# Designing a Minibinder for a MarR-Type Domain

The target is a bacterial HTH marR-type domain-containing protein.

Target sequence: MAADPETLTDLFANETLGAPENAVGFVLWRVLHRYVREVDRALEPVDLTHLQFTALALAAWMARSGEAVTQTDLARFGDIHPMQVSLLLKALEAKGMVRRSRHASDTRAKLIEVTDAGVAALRKAMPLAIEVQHRLFGREGQPGGPLLAALLATDLGDKPATEREGARKTHRRPTTPRGG

Starting binder sequence: SEREERIREEYRRQEDQLFEAYLAAVDEIEAATADLPDDDESDRLILEAQQQYDQQEYQLWQAYLAALQ

In silico complex, binder last:
């Protein structure tokens, strides 16, 4: 049986934060879904989903040091379950954008390399994703803006101070950030 | 309250440690399966590790809710 409107009104007035727009989790949920949908749309011409682009970009970012990049490195950096990372990497490998290998002589982990095709895809995708960010978040979401600052504070808020300082520096890898 | 914030901070620290242990288990699984011809066994074992992690995280969440009482 469906609840009547008065029961529903009483629920929100007395037992919640009052309205959905007062709930940061709901607002974040809406904003994230809109961002993902719009990036997916923007990246269609480059044959990438939002998640594939994210995994590819993170792999490229981590690889710039010359150190080997593994599946669990990506999982840790992106706060993503390893199986989801594995599925994304299989899709990217099928597109020729990454290569996965195992070194019989050196390491037992699967190593992830971004190919020239992967770099080419990132060069095309990056401006498109940045345009979506600019359109949805404006100046407040840019580096130095108050939206980005607030999100970073939440993302890093329960980490030691030394890790906060190293989040964008290369001397220390970020720990796996998890939403609270 | 300050007590509740301390409890939330401890929960987040414990959950981070649990996630790191889970990733370490995945590293061990990949090392143990490195010589196999495909990913089927490693994928199966990683999914089992994920299920164990999910169960442990749920138990941690329940302890956190109890502590907030």
């Amino acid at each position: 049986m469906a609840a009547d409107p008065e029961t529903l009104t009483d629920l929100f007035a007395n037992e919640t934060l009052g309205a959905p727009e007062n709930a940061v989790g709901f607002v974040l949920w809406r904003v994230l879904h809109r961002y993902v949908r719009e990036v997916d749309r923007a990246l269609e011409p480059v044959d990438l989903t939002h998640l594939q682009f994210t995994a590819l970009a993170l792999a490229a970012w981590m690889a710039r040091s010359g150190e080997a990049v593994t599946q669990t490195d990506l999982a840790r950096f992106g706060d993503i379950h390893p199986m989801q990372v594995s599925l994304l990497l299989k899709a990217l490998e099928a597109k020729g954008m990454v290569r996965r290998s195992r070194h019989a002589s050196d390491t037992r982990a699967k190593l992830i390399e971004v190919t020239d095709a992967g770099v080419a895809a990132l060069r095309k995708a990056m401006p498109l994703a940045i345009e979506v960010q600019h359109r949805l978040f404006g100046r407040e979401g840019q580096p130095g803006g108050p939206l980005l600052a607030a999100l970073l504070a939440t993302d890093l808020g329960d980490k030691p101070a030394t890790e906060r300082e190293g989040a964008r520096k290369t001397h220390r890898r970020p720990t796996t950030p998890r939403g609270g | 309250s300050e007590r509740e914030e301390r409890i939330r901070e401890e929960y987040r620290r414990q959950e981070d440690q649990l996630f790191e242990a889970y990733l370490a288990a995945v590293d061990e699984i990949e090392a143990a399966t490195a010589d196999l011809p495909d990913d089927d066994e490693s994928d199966r074992l990683i999914l089992e590790a994920q299920q164990q992690y999910d169960q442990q995280e749920y138990q941690l969440w329940q302890a956190y809710l109890a502590a907030l009482q």

All structures and binding effects described here are computed predictions, not experimental findings.

## 1. Leu23→Thr + Ala31→Thr

Problem: How does the starting design, our first parent, respond to Leu23→Thr + Ala31→Thr in helix 1?

Solution: Computed binding drops sharply, leaving no reliable pose. The parent's Leu23 packs against target Arg76 and Pro82, while Ala31 touches target Arg108 and hydrogen-bonds to it through the backbone. Threonine may fit poorly or weaken the helix at either site.

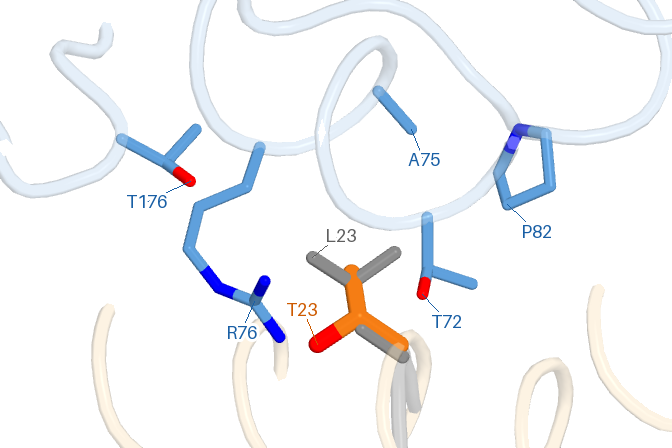
Leu23→Thr is overlaid on the parent's pose near target Arg76 and Pro82, with the old side chain gray, the new orange and target residues blue. Here and below, any dashes link polar atoms that lie close in one sampled model; the text follows the consensus of the predictions, so the two can differ.

## 2. Asp39→Tyr + Gln50→Ser

Problem: What follows from Asp39→Tyr in the binder's loop + Gln50→Ser in helix 2?

Solution: The candidate ranks far lower and cannot be placed confidently. Tyrosine lacks the charge behind Asp39's salt bridges to target Arg100 and Lys110, and serine may be too short to reach target His81 as Gln50 does. Either could be responsible.

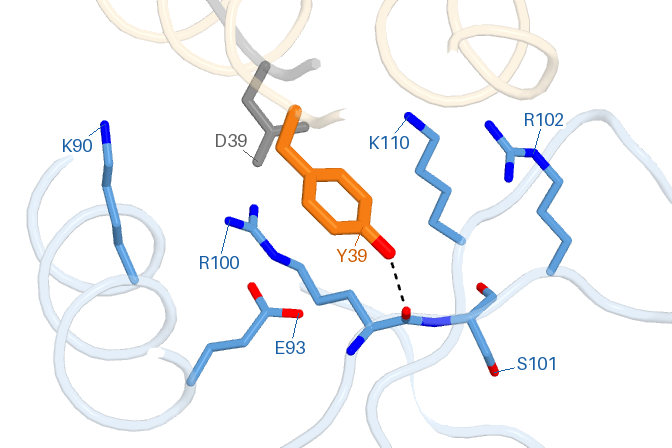
Asp39→Tyr is shown with target Lys90, Arg100 and Lys110.

## 3. Gln50→Leu

Problem: What does Gln50→Leu do alone?

Solution: Computed binding falls steeply, and the pose becomes uncertain. Since leucine is similar in size, the contact with target His81 probably depends on glutamine's unbranched reach or polar tip.

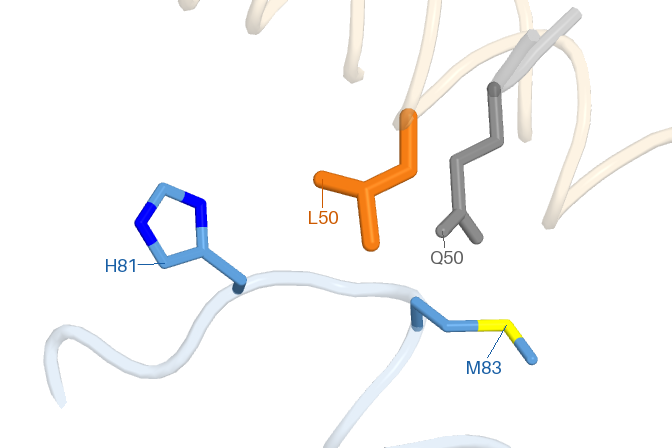
Gln50→Leu is shown with target His81 and Met83.

## 4. Glu20→Asp

Problem: Does Glu20→Asp in helix 1 matter?

Solution: The ranking is essentially unchanged, and the parent stays. Both acids form a salt bridge with target Arg76, whose flexible side chain may accommodate either length.

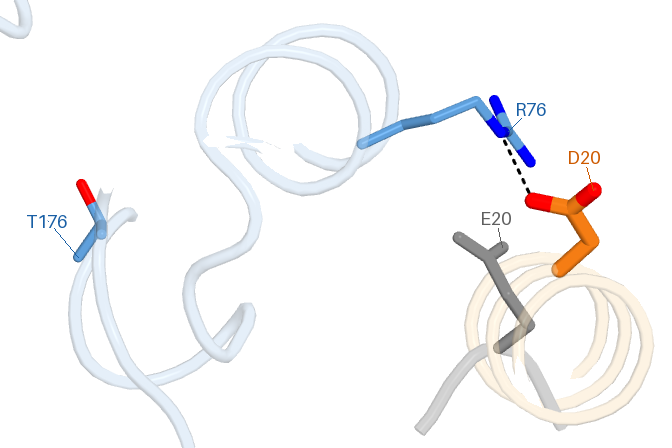
Glu20→Asp is shown with target Arg76.

## 5. Ile46→Met + Gln50→Tyr

Problem: How does helix 2 take Ile46→Met + Gln50→Tyr?

Solution: This candidate ranks much lower, with no dependable pose. In the parent, Ile46 rests against target Met83, beside the binder's Gln50. Losing that glutamine could suffice, as candidate 3 suggests, so methionine's effect is unknown.

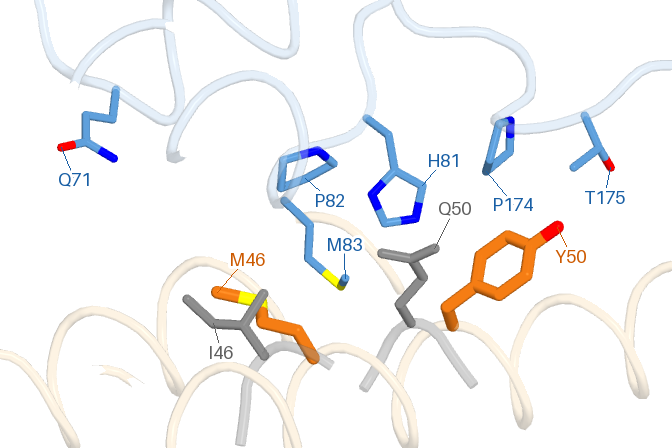
Ile46→Met + Gln50→Tyr are shown with target His81 and Met83.

## 6. Ala31→Gln + Asp43→Asn

Problem: What about Ala31→Gln in helix 1 + Asp43→Asn in helix 2?

Solution: Computed binding goes far down, and the binder's placement is unresolved. Asp43 packs against target Met83 and pairs with target Lys90, a salt bridge neutral asparagine cannot make. Glutamine might also crowd target Arg108.

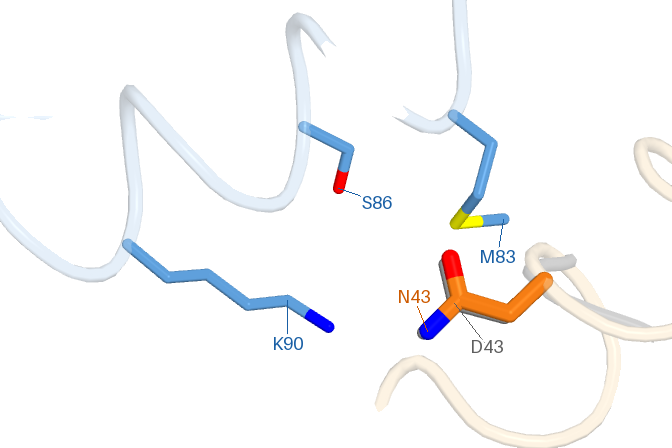
Asp43→Asn is overlaid on the parent's pose near target Met83 and Lys90.

## 7. Val26→Ile + Asp35→Trp

Problem: Where does Val26→Ile in helix 1 + Asp35→Trp in the loop rank?

Solution: It ranks lower, without a trustworthy pose. Val26 sits against target Thr72 and Pro82, where an extra carbon may not fit. Asp35 has no lasting target contact, but tryptophan could disturb the binder's loop.

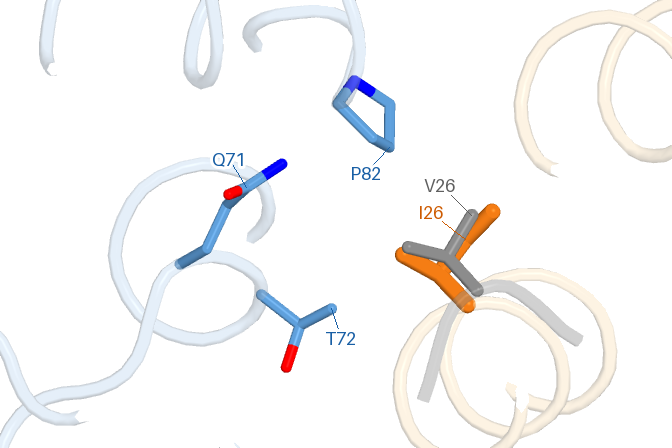
Val26→Ile is shown with target Thr72 and Pro82.

## 8. Asp43→Ala + Tyr53→Ala

Problem: What happens with Asp43→Ala + Tyr53→Ala in helix 2?

Solution: A large fall in computed binding follows, and no clear pose emerges. The replacements remove the charge facing target Lys90 and a tyrosine that packs against target His81 and hydrogen-bonds to target Arg178. Their costs cannot be separated.

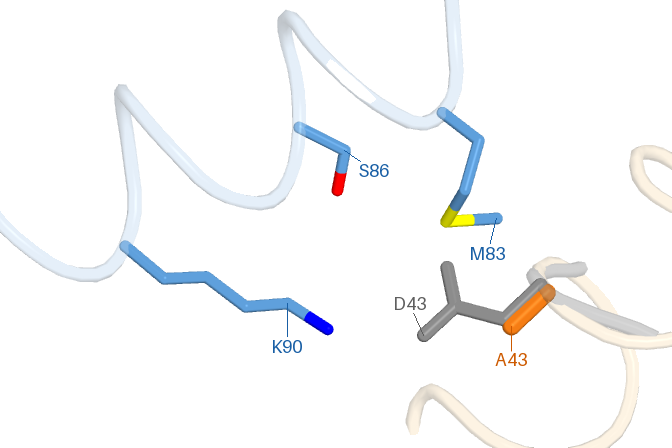
Asp43→Ala is overlaid on the parent's pose near target Met83 and Lys90.

## 9. Asp16→Asn

Problem: What is the effect of Asp16→Asn in helix 1?

Solution: Computed binding goes up, making this the new parent. Asp16 has no persistent target contact and Asn16 only grazes target Pro160, so contacts explain little. Removing a negative charge near target Asp158 may ease repulsion.

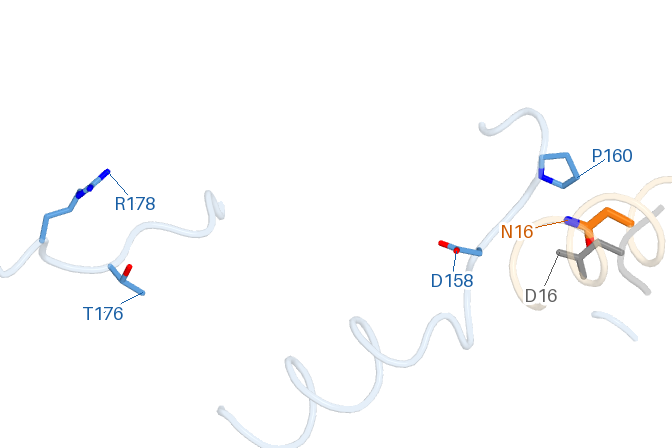
Asp16→Asn is shown with target Asp158, Pro160 and Arg178.

## 10. Phe19→Trp + Glu30→Tyr

Problem: How does Phe19→Trp + Glu30→Tyr in helix 1 compare?

Solution: It ranks higher, and both replacements are kept. Where the parent's Phe19 only brushes the target, Trp19 packs against target Asp79, Ile80, His81 and Arg178. Tyr30 retains Glu30's hydrogen bond to target Gln71 and adds packing against Gln71, Thr72 and Lys110. Elsewhere, binder Arg12 gains a salt bridge to target Asp158, and binder Tyr22 settles against target His81. The broad rings plausibly cover more surface, though neither earns the credit alone.

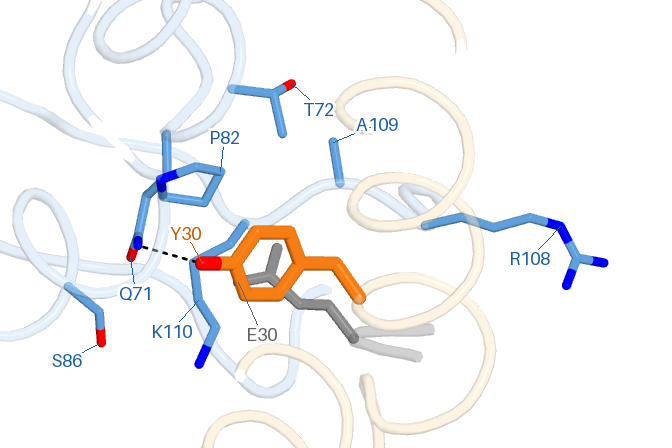
Glu30→Tyr is shown with target Gln71, Thr72 and Lys110.

## 11. Tyr30→Gln

Problem: What does Tyr30→Gln do to this parent?

Solution: Computed binding goes down, so tyrosine stays. Gln30 still touches and hydrogen-bonds to target Gln71 but loses target Thr72 and Lys110. The pose shifts, and binder Trp19 leaves target Asp79. The ring's packing apparently supplies something the hydrogen bond alone does not.

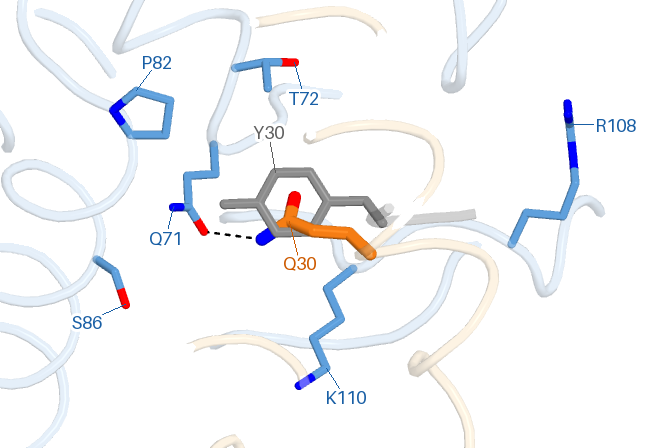
Tyr30→Gln is shown with target Gln71, Thr72 and Lys110.

## 12. Glu15→Gln + Ser42→Glu

Problem: What comes of Glu15→Gln in helix 1 + Ser42→Glu in helix 2?

Solution: The candidate ranks higher and becomes the parent. Gln15 gives up the salt bridge to target Arg178. Glu42, replacing a serine with no stable contact, forms salt bridges with target Arg102 and Lys110 and packs against the lysine. An acid seems well suited to this basic patch, although the replacements are not tested separately.

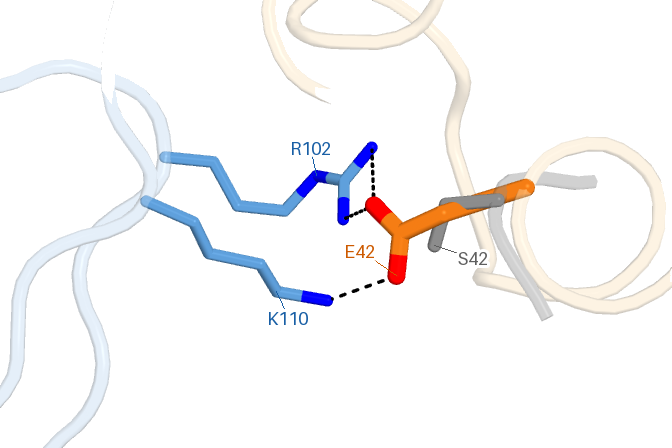
Ser42→Glu is shown with target Arg102 and Lys110.

## 13. Asp54→Glu

Problem: Does Asp54→Glu in helix 2 change the ranking?

Solution: Computed binding holds about level, and the parent is retained. Either acid only skims target His81, so the extra length appears to find no use.

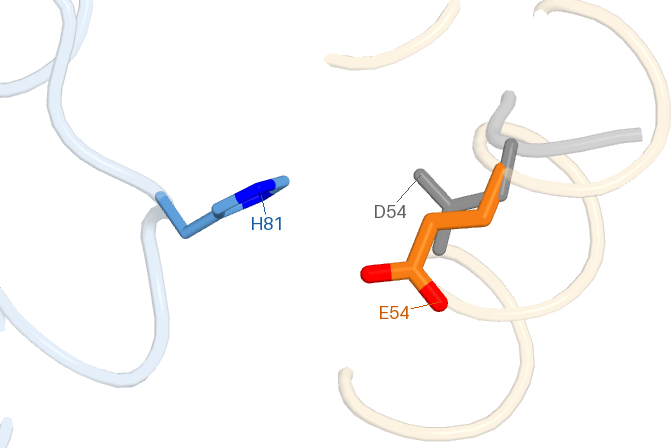
Asp54→Glu is shown with target His81.

## 14. Asp35→Asn + Asp39→His

Problem: How does the binder's loop respond to Asp35→Asn + Asp39→His?

Solution: The pair ranks lower and is dropped. Position 35 has no steady target contact either way. The parent's Asp39 forms salt bridges with target Lys90, Arg100 and Lys110, whereas His39 offers only a hydrogen bond to Lys110. Lost charge pairing is the likelier cause.

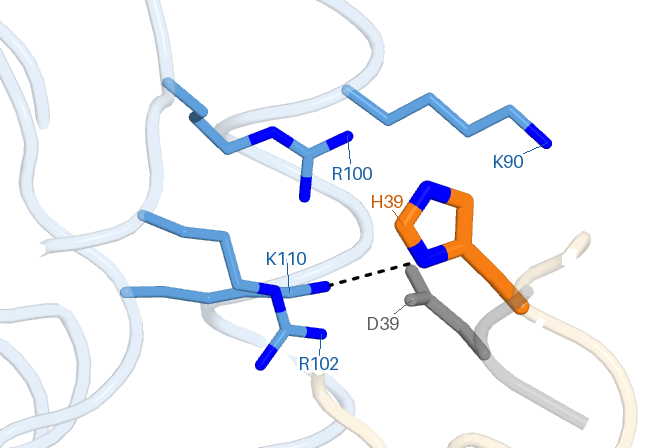
Asp39→His is shown with target Lys90, Arg100 and Lys110.

## 15. Asp27→Glu + Asp39→Glu

Problem: What results from Asp27→Glu in helix 1 + Asp39→Glu in the loop?

Solution: Computed binding goes up, and both replacements are kept. Glu39 preserves the parent's salt bridges, while Glu27 keeps its hydrogen bond and packing with target Thr72 and also reaches target Arg108. Nearby packing rearranges: binder Leu23 gains target Thr72 as binder Val26 loses it, binder Tyr30 trades target Gln71 and Thr72 for Arg108, and binder Ala31 meets target Thr107. Longer reach with unchanged charge may help at either site.

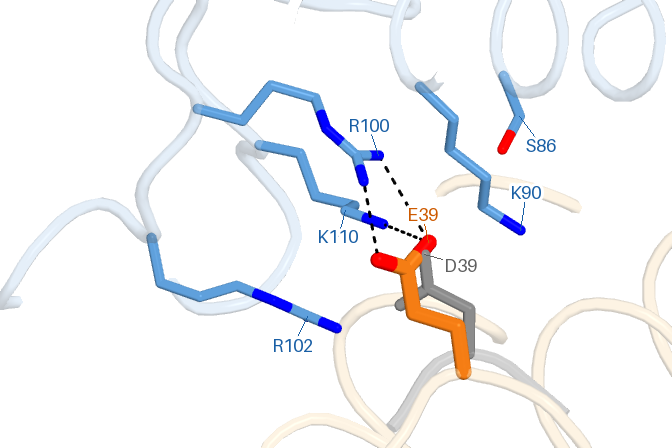
Asp39→Glu is shown with target Lys90, Arg100 and Lys110.

## What this target wants from a binder

Candidate 15 is the overall best, ranking far above the start with a confidently predicted interface. It carries Glu15→Gln + Asp16→Asn + Phe19→Trp + Asp27→Glu + Glu30→Tyr + Asp39→Glu + Ser42→Glu.

Final binder sequence: SEREERIREEYRRQQNQLWEAYLAAVEEIYAATADLPDEDEEDRLILEAQQQYDQQEYQLWQAYLAALQ

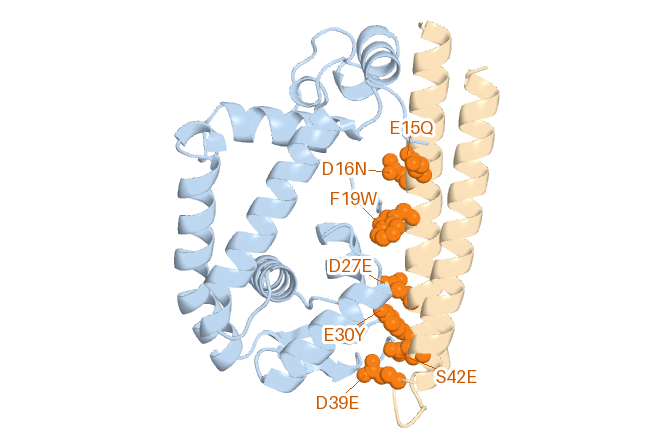
The final complex shows the target in pale blue, the binder in pale orange and side chains changed from the start as orange spheres.

The predictions favor acids at binder positions 39, 42 and 43, facing the target's basic Lys90, Arg100, Arg102 and Lys110. Either acid serves at binder position 20, opposite target Arg76, while neutral asparagine is preferred to aspartate at 16.

Around target His81, they favor the binder's aromatic Trp19, Tyr22 and Tyr53, together with Gln50. Binder Tyr30 packs against target Arg108 and Lys110, and binder Glu27 hydrogen-bonds to target Thr72. Nonpolar binder residues complete the fit: Leu23 and Val26 against target Pro82, Ala31 against target Thr107 and Arg108, and Ile46 and Leu47 against target Met83.

The clearest replacements to avoid are Gln50→Leu and Tyr30→Gln, each of which lowers computed binding alone. Evidence from paired replacements also cautions, less firmly, against removing the charge at binder positions 39 or 43, enlarging Val26 or Ala31, and trimming Leu23 or Tyr53.